Nanobody design against a methylated-DNA-[protein]-cysteine S-methyltransferase domain

The target, a bacterial protein containing this enzyme's DNA-binding domain: MPRKDSKASADAQFRARVLELVAQIPRGKVVTYGQVATMVDSPRSARAVGGVLSGLKSGPPTELPWHRVINSRGGVSAPNEPHRFQVQRALLEAEGVVFRENGTCDLKAFRWVAQGWSWE

The starting nanobody: QVQLVEYGGGSVQAGGYLRLSCVASGSISRIYVDGWYRQAPGKERELVASIANDGDTNYADSVKGRFTISRDNAKNTVYLQMNSLKPEDTAVYYCAAIILGSNYLLYWGQGTQVTVSS

The predicted pose of the binder on its target:
């Protein structure tokens, strides 16, 4: 139940939590948008996670590993931007993630298991 | 603008060796990672080896122990030493670079043919 006077604060908190989690994804590991949403205690917000990360791609280069967040099938999703798809896949391949011919990686092998993760 | 040019491809018999080089020129800011890819007829392009700006390397399982990637930063050149070549290594080899400008930018070379005959 959103209240008008608290919506901007809640949105800022969500964004901060997403960025904090994403910053901790290890090289060579991936998470799904739904996994991020669940881990920031907002399990129905996978699309909103995508919005936060999309904002990073349009700004200055960042140290945050947004490329390590992928779709639920283990694939990079950029249907309208083939160049972004190729860049994200190349970044992950350079970290050791292996993609099948259908463009997906084995989530069982590459998904980050963030043991002990909790919000503060 | 960045231009990548591959050198060193050719034909060799199985068990032989080749050394590929990839020279980068142009407005080169911060190279984040260099890679060698290959594409055999009828197959998708696949990563063979990569080297990140911190020196971290990665190799496809099929080439581990046989191929070595290295970089000479002074010459903006990345190398692929290919030893113990097999017929299944036959492919067009491409170098690639991801450069940190205002965004991540991916550049490809034109490719160089490697043919390994038995």

The site combines a helical surface, mainly target residues 84 to 95, with R27 and the region from L56 to R68. Numbering is sequential along each chain, not by an antibody scheme. All structures and binding effects here are computed estimates that only experiments could confirm. Each round changes the binder and compares it with the best design so far.

1. Problem: How do S50T and I98F together change predicted binding? Solution: They erode it. In CDR2, S50 hydrogen-bonds to the backbone of target A94, while I98 in CDR3 rests against target A90 and L91. Both replacements are bulkier and may crowd the helix, but the variant has no reliable pose to show this.

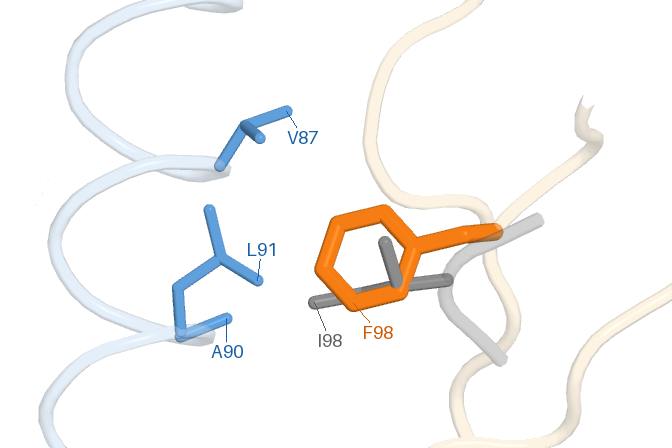
I98F overlaid on the earlier pose by target V87, A90 and L91, with the old side chain gray, the new one orange and target residues blue. In every panel, a dashed line is a polar contact in that particular model; some don't hold up in repeat predictions, and the text doesn't count them.

2. Problem: Do S50G and N103G make a better or a worse binder? Solution: A worse one, by prediction. S50 bonds to target A94, and N103 in CDR3 to the backbone of target K57. Glycine has no side chain for either job and adds flexibility. The placement becomes uncertain, and either change could be responsible.

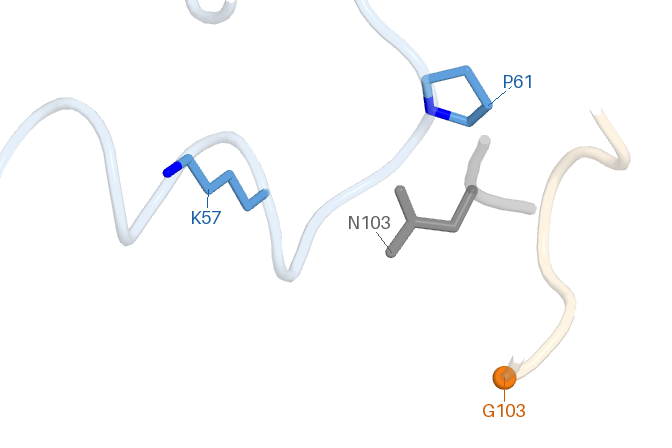
N103G overlaid on the earlier pose by target K57 and P61.

3. Problem: Briefly, N58V and binding? Solution: It is predicted to impair it. N58 in CDR2 hydrogen-bonds to the backbone of target E93, which valine's side chain cannot do. No dependable pose emerges, and since this change comes alone, the amide probably matters.

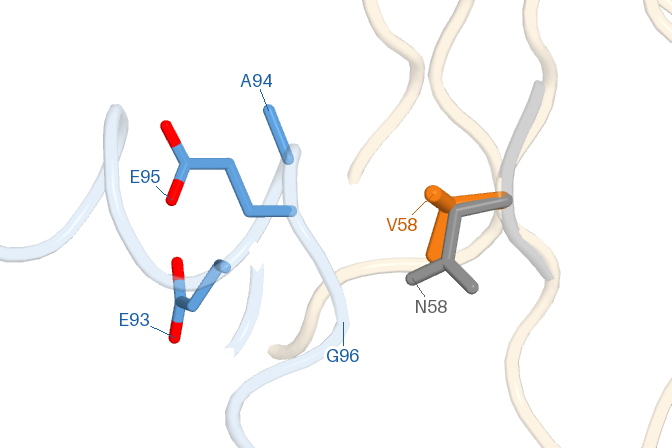
N58V overlaid on the earlier pose by target E93, A94, E95 and G96.

4. Problem: How do I98Y and N103E alter the interaction? Solution: The modelled interaction is diminished. A large ring replaces the isoleucine against target A90 and L91, and a longer, charged side chain replaces the asparagine bonded to target K57. Crowding at 98 is plausible, but the binder's position is too uncertain to tell.

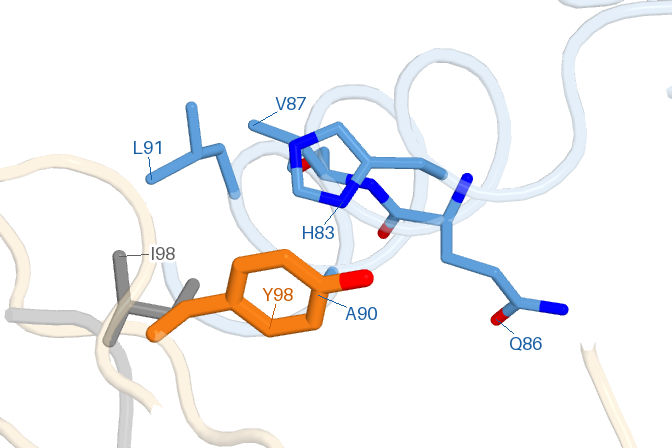
I98Y by target H83, Q86, V87, A90 and L91.

5. Problem: Evaluate A52E with S102G: better, worse or equivalent? Solution: Predicted worse. A52 in CDR2 has no lasting contact, and S102 in CDR3 only grazes target G59, P60 and P61. An acid near target E95 or a looser loop might hurt, but the contacts offer no explanation and the variant has no trustworthy pose.

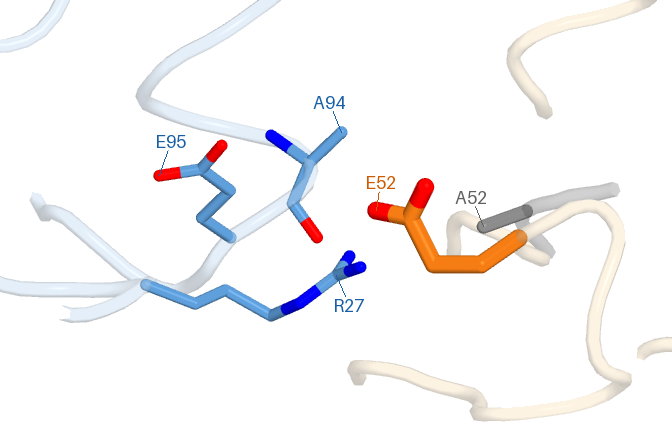
A52E overlaid on the earlier pose by target R27, A94 and E95.

6. Problem: Explain how S50L and G101F change binding. Solution: They are expected to erode it. Leucine lacks the hydroxyl S50 offers target A94, and phenylalanine adds bulk where G101 in CDR3 just brushes target P61. Either could account for the model's failure to settle on a pose.

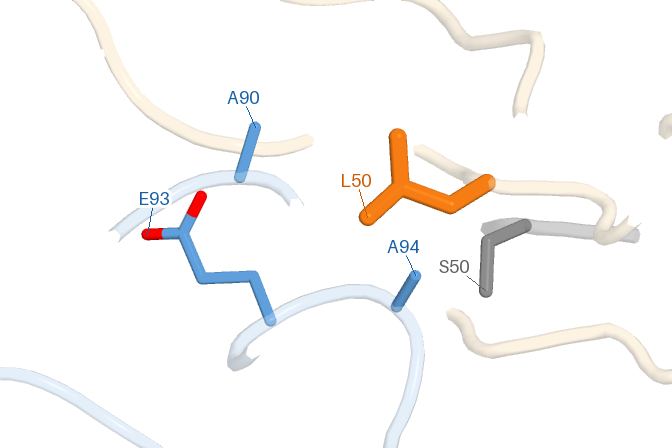
S50L by target A90, E93 and A94.

7. Problem: Does S102L make a better or a worse binder? Solution: A worse predicted binder. S102 only skims target G59 to P61, yet leucine alone leaves the placement in doubt. This spot may favor a small polar side chain.

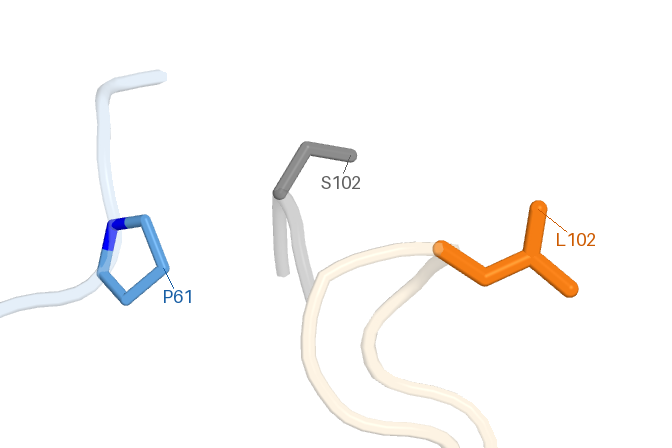
S102L overlaid on the earlier pose by target P61.

8. Problem: Briefly, I98L plus G101D and binding? Solution: Little predicted effect. L98 keeps target L91 and trades A90 for V87, while D101 brushes target P61 as glycine did. Binder L100 gains packing on P61, perhaps offsetting the lost hydrogen bonds of binder S50 and N103. The starting design remains the best so far.

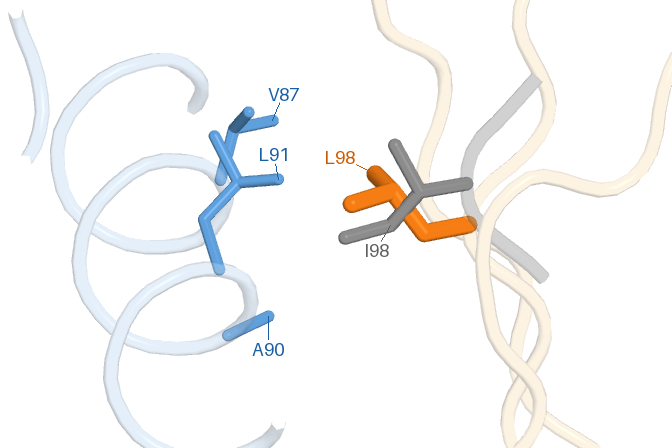
I98L by target V87, A90 and L91.

9. Problem: State how S50F and L106R alter the interaction. Solution: It is predicted to be diminished. A ring replaces the small serine against target A94, and a charge replaces the CDR3 leucine lying on target Q86 and V87. Both look like poor matches, though no reliable pose confirms it.

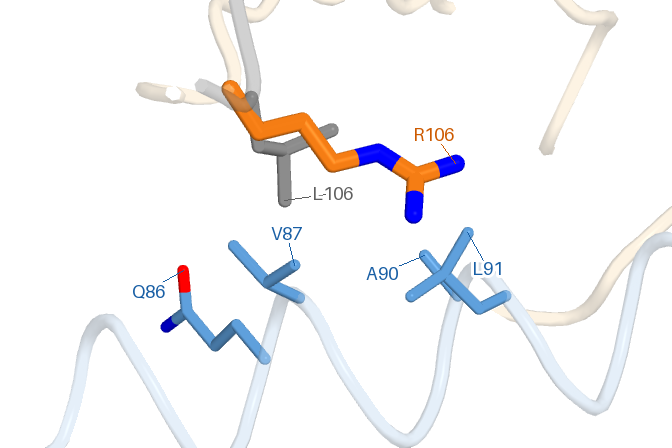
L106R overlaid on the earlier pose by target Q86, V87, A90 and L91.

10. Problem: Evaluate D54W with L106R: better, worse or equivalent? Solution: Computed to be worse, with an uncertain pose. D54 in CDR2 has no consistent contact here, whereas L106 covers target Q86 and V87. Recurring from round 9, L106R is the likelier cause, since arginine is a poor partner for valine, but it is not tested alone.

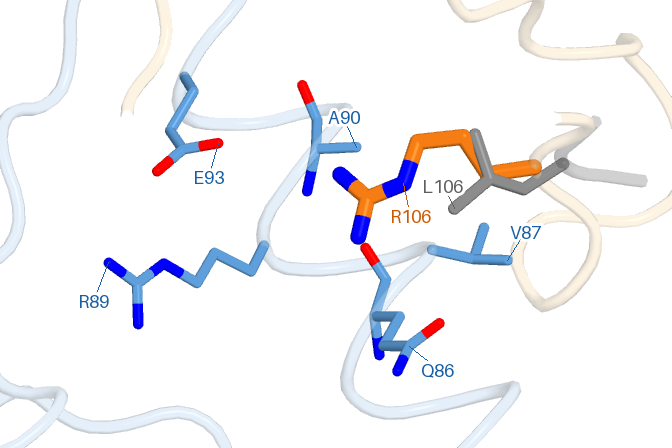
L106R overlaid on the earlier pose by target Q86, V87, R89, A90 and E93.

11. Problem: How do G101S and Y104W, both in CDR3, change binding? Solution: They boost predicted binding, and both carry forward. The contacts do not explain why. Y104 lies against target W66, V87 and L91, whereas W104 only grazes P61 and V87. S101 loses glycine's light touch on target P61, and binder N103 loses its bond to target K57.

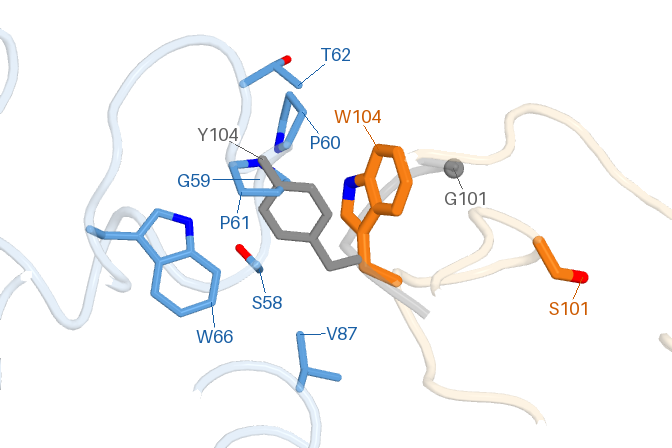
Y104W and G101S by target S58 to T62, W66 and V87.

12. Problem: Do I98R and N103L make a better or a worse binder? Solution: A worse one in the model, with no dependable pose. N103 now has no regular contact to lose, so suspicion falls on putting a charge where I98 meets the nonpolar target A90 and L91.

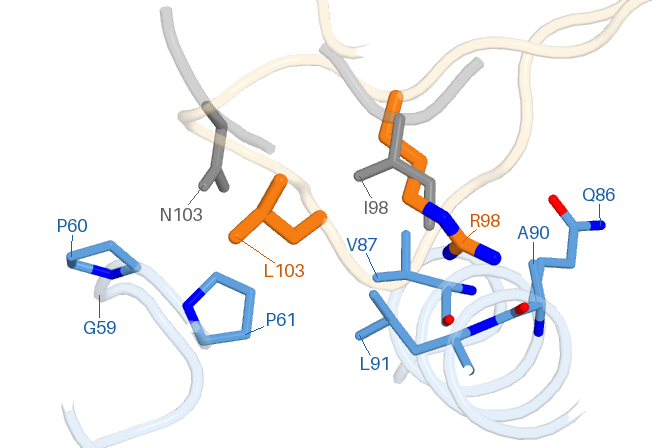
I98R and N103L overlaid on the earlier pose by target G59 to P61, Q86, V87, A90 and L91.

13. Problem: Briefly, A52F and binding? Solution: It greatly improves predicted binding and is kept. Alanine hardly reaches target R27, but phenylalanine lies against R27, A94 and E95, probably filling spare room with a ring well suited to arginine's flat, charged end. Binder D54 gains a salt bridge to R27. In the framework, L47 gains packing on target A94, and Y37 moves its hydrogen bond from target E93 to the backbone of A90.

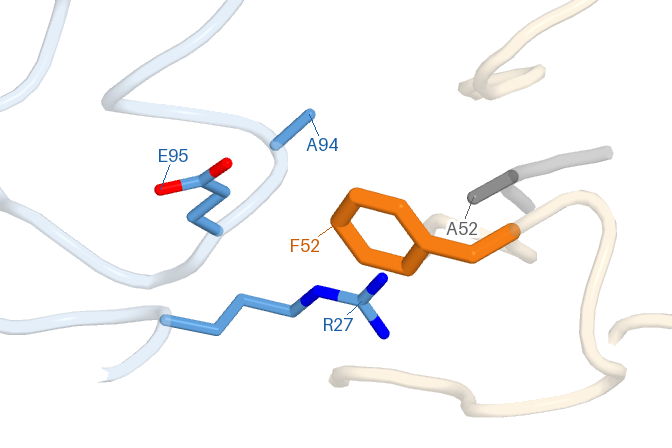
A52F by target R27, A94 and E95.

14. Problem: State how N103D and L105D alter the interaction. Solution: The predicted interaction is enhanced, and both are kept. The effect looks indirect, as 103 still only brushes target K57 and 105 still has no stable contact. Binder S102 gains hydrogen bonds to the backbone of target P60 and T62, and W104 gains packing on target H67, though binder L100 leaves T62. The pair may reshape CDR3 or complement nearby positive charge.

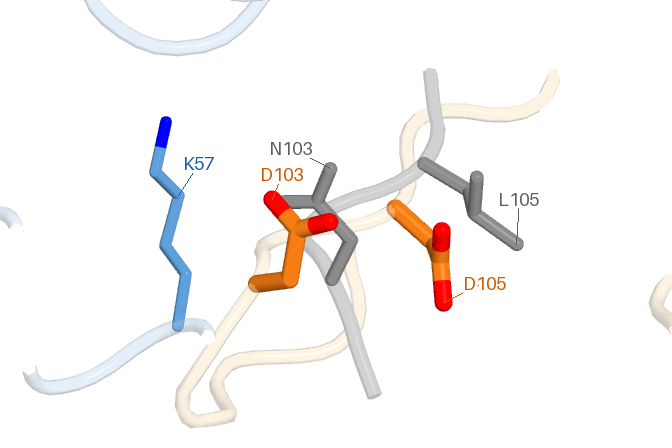
N103D and L105D by target K57.

15. Problem: Evaluate Y32N: better, worse or equivalent? Solution: Predicted worse. By now Y32 in CDR1 hydrogen-bonds to target R27, R68 and E95 and rests on L91. Asparagine, probably too short, keeps none of these contacts, and binder S102 also loses its bonds to target P60 and T62.

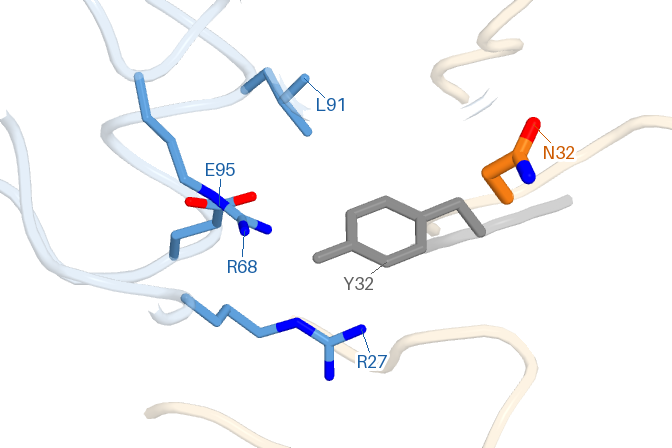
Y32N by target R27, R68, L91 and E95.

16. Problem: Explain how N58L and D105S change binding. Solution: They severely erode predicted binding. N58 now bonds to the backbone of target A94, whereas leucine merely leans on E95 and G96. D105 has no lasting contact, and S105 only grazes target H83 and V87. Binder Y32, Y37 and E44 lose their polar links to target R27, A90 and R89, respectively. Round 3 points to the lost amide, though D105S may contribute.

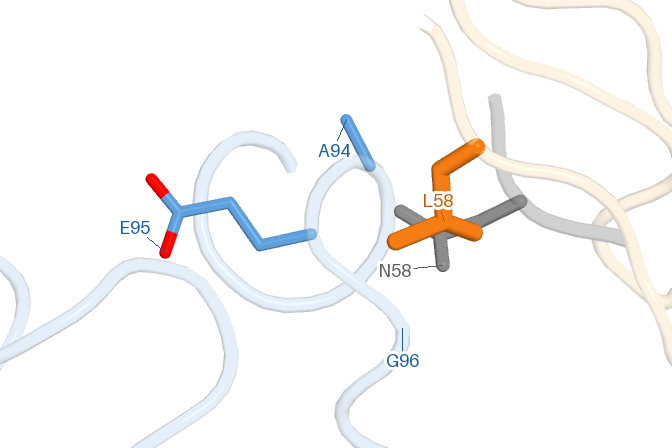
N58L by target A94, E95 and G96.

The best design overall comes from round 14 and carries A52F, G101S, N103D, Y104W and L105D. It has a confidently modelled interface and is predicted to bind far better than the start.

Its sequence: QVQLVEYGGGSVQAGGYLRLSCVASGSISRIYVDGWYRQAPGKERELVASIFNDGDTNYADSVKGRFTISRDNAKNTVYLQMNSLKPEDTAVYYCAAIILSSDWDLYWGQGTQVTVSS

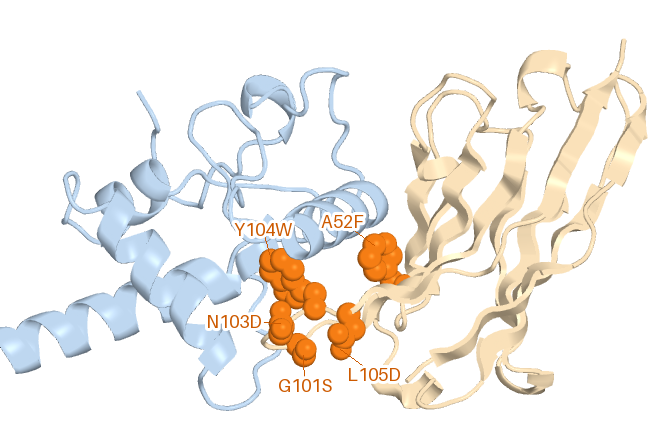
The final complex, with the target pale blue, the binder pale orange and side chains that differ from the start as orange spheres.

The predictions favor a binder that covers the target's V87 to A94 surface with nonpolar side chains at 33, 47, 98 and 106. They favor aromatics too: F52 against target R27, A94 and E95, Y32 reaching target R27, R68 and E95, and W104, which ends up against target W66, H67, R84, V87, Q88 and L91.

Polar binder residues anchor this packing. S50 and N58 bond to the backbone of target A94, Y37 to that of A90, and S102 to the P60 to T62 loop. Binder D54 and D56 pair with target R27, and E44 with target R89. Aspartates at 103 and 105 are favored as a pair.

On the evidence of single changes, the predictions argue against shortening Y32 or placing a nonpolar side chain at 58 or 102. Less certainly, since these changes always come with another, they also argue against replacing S50, putting rings or arginine at 98, and putting arginine at 106.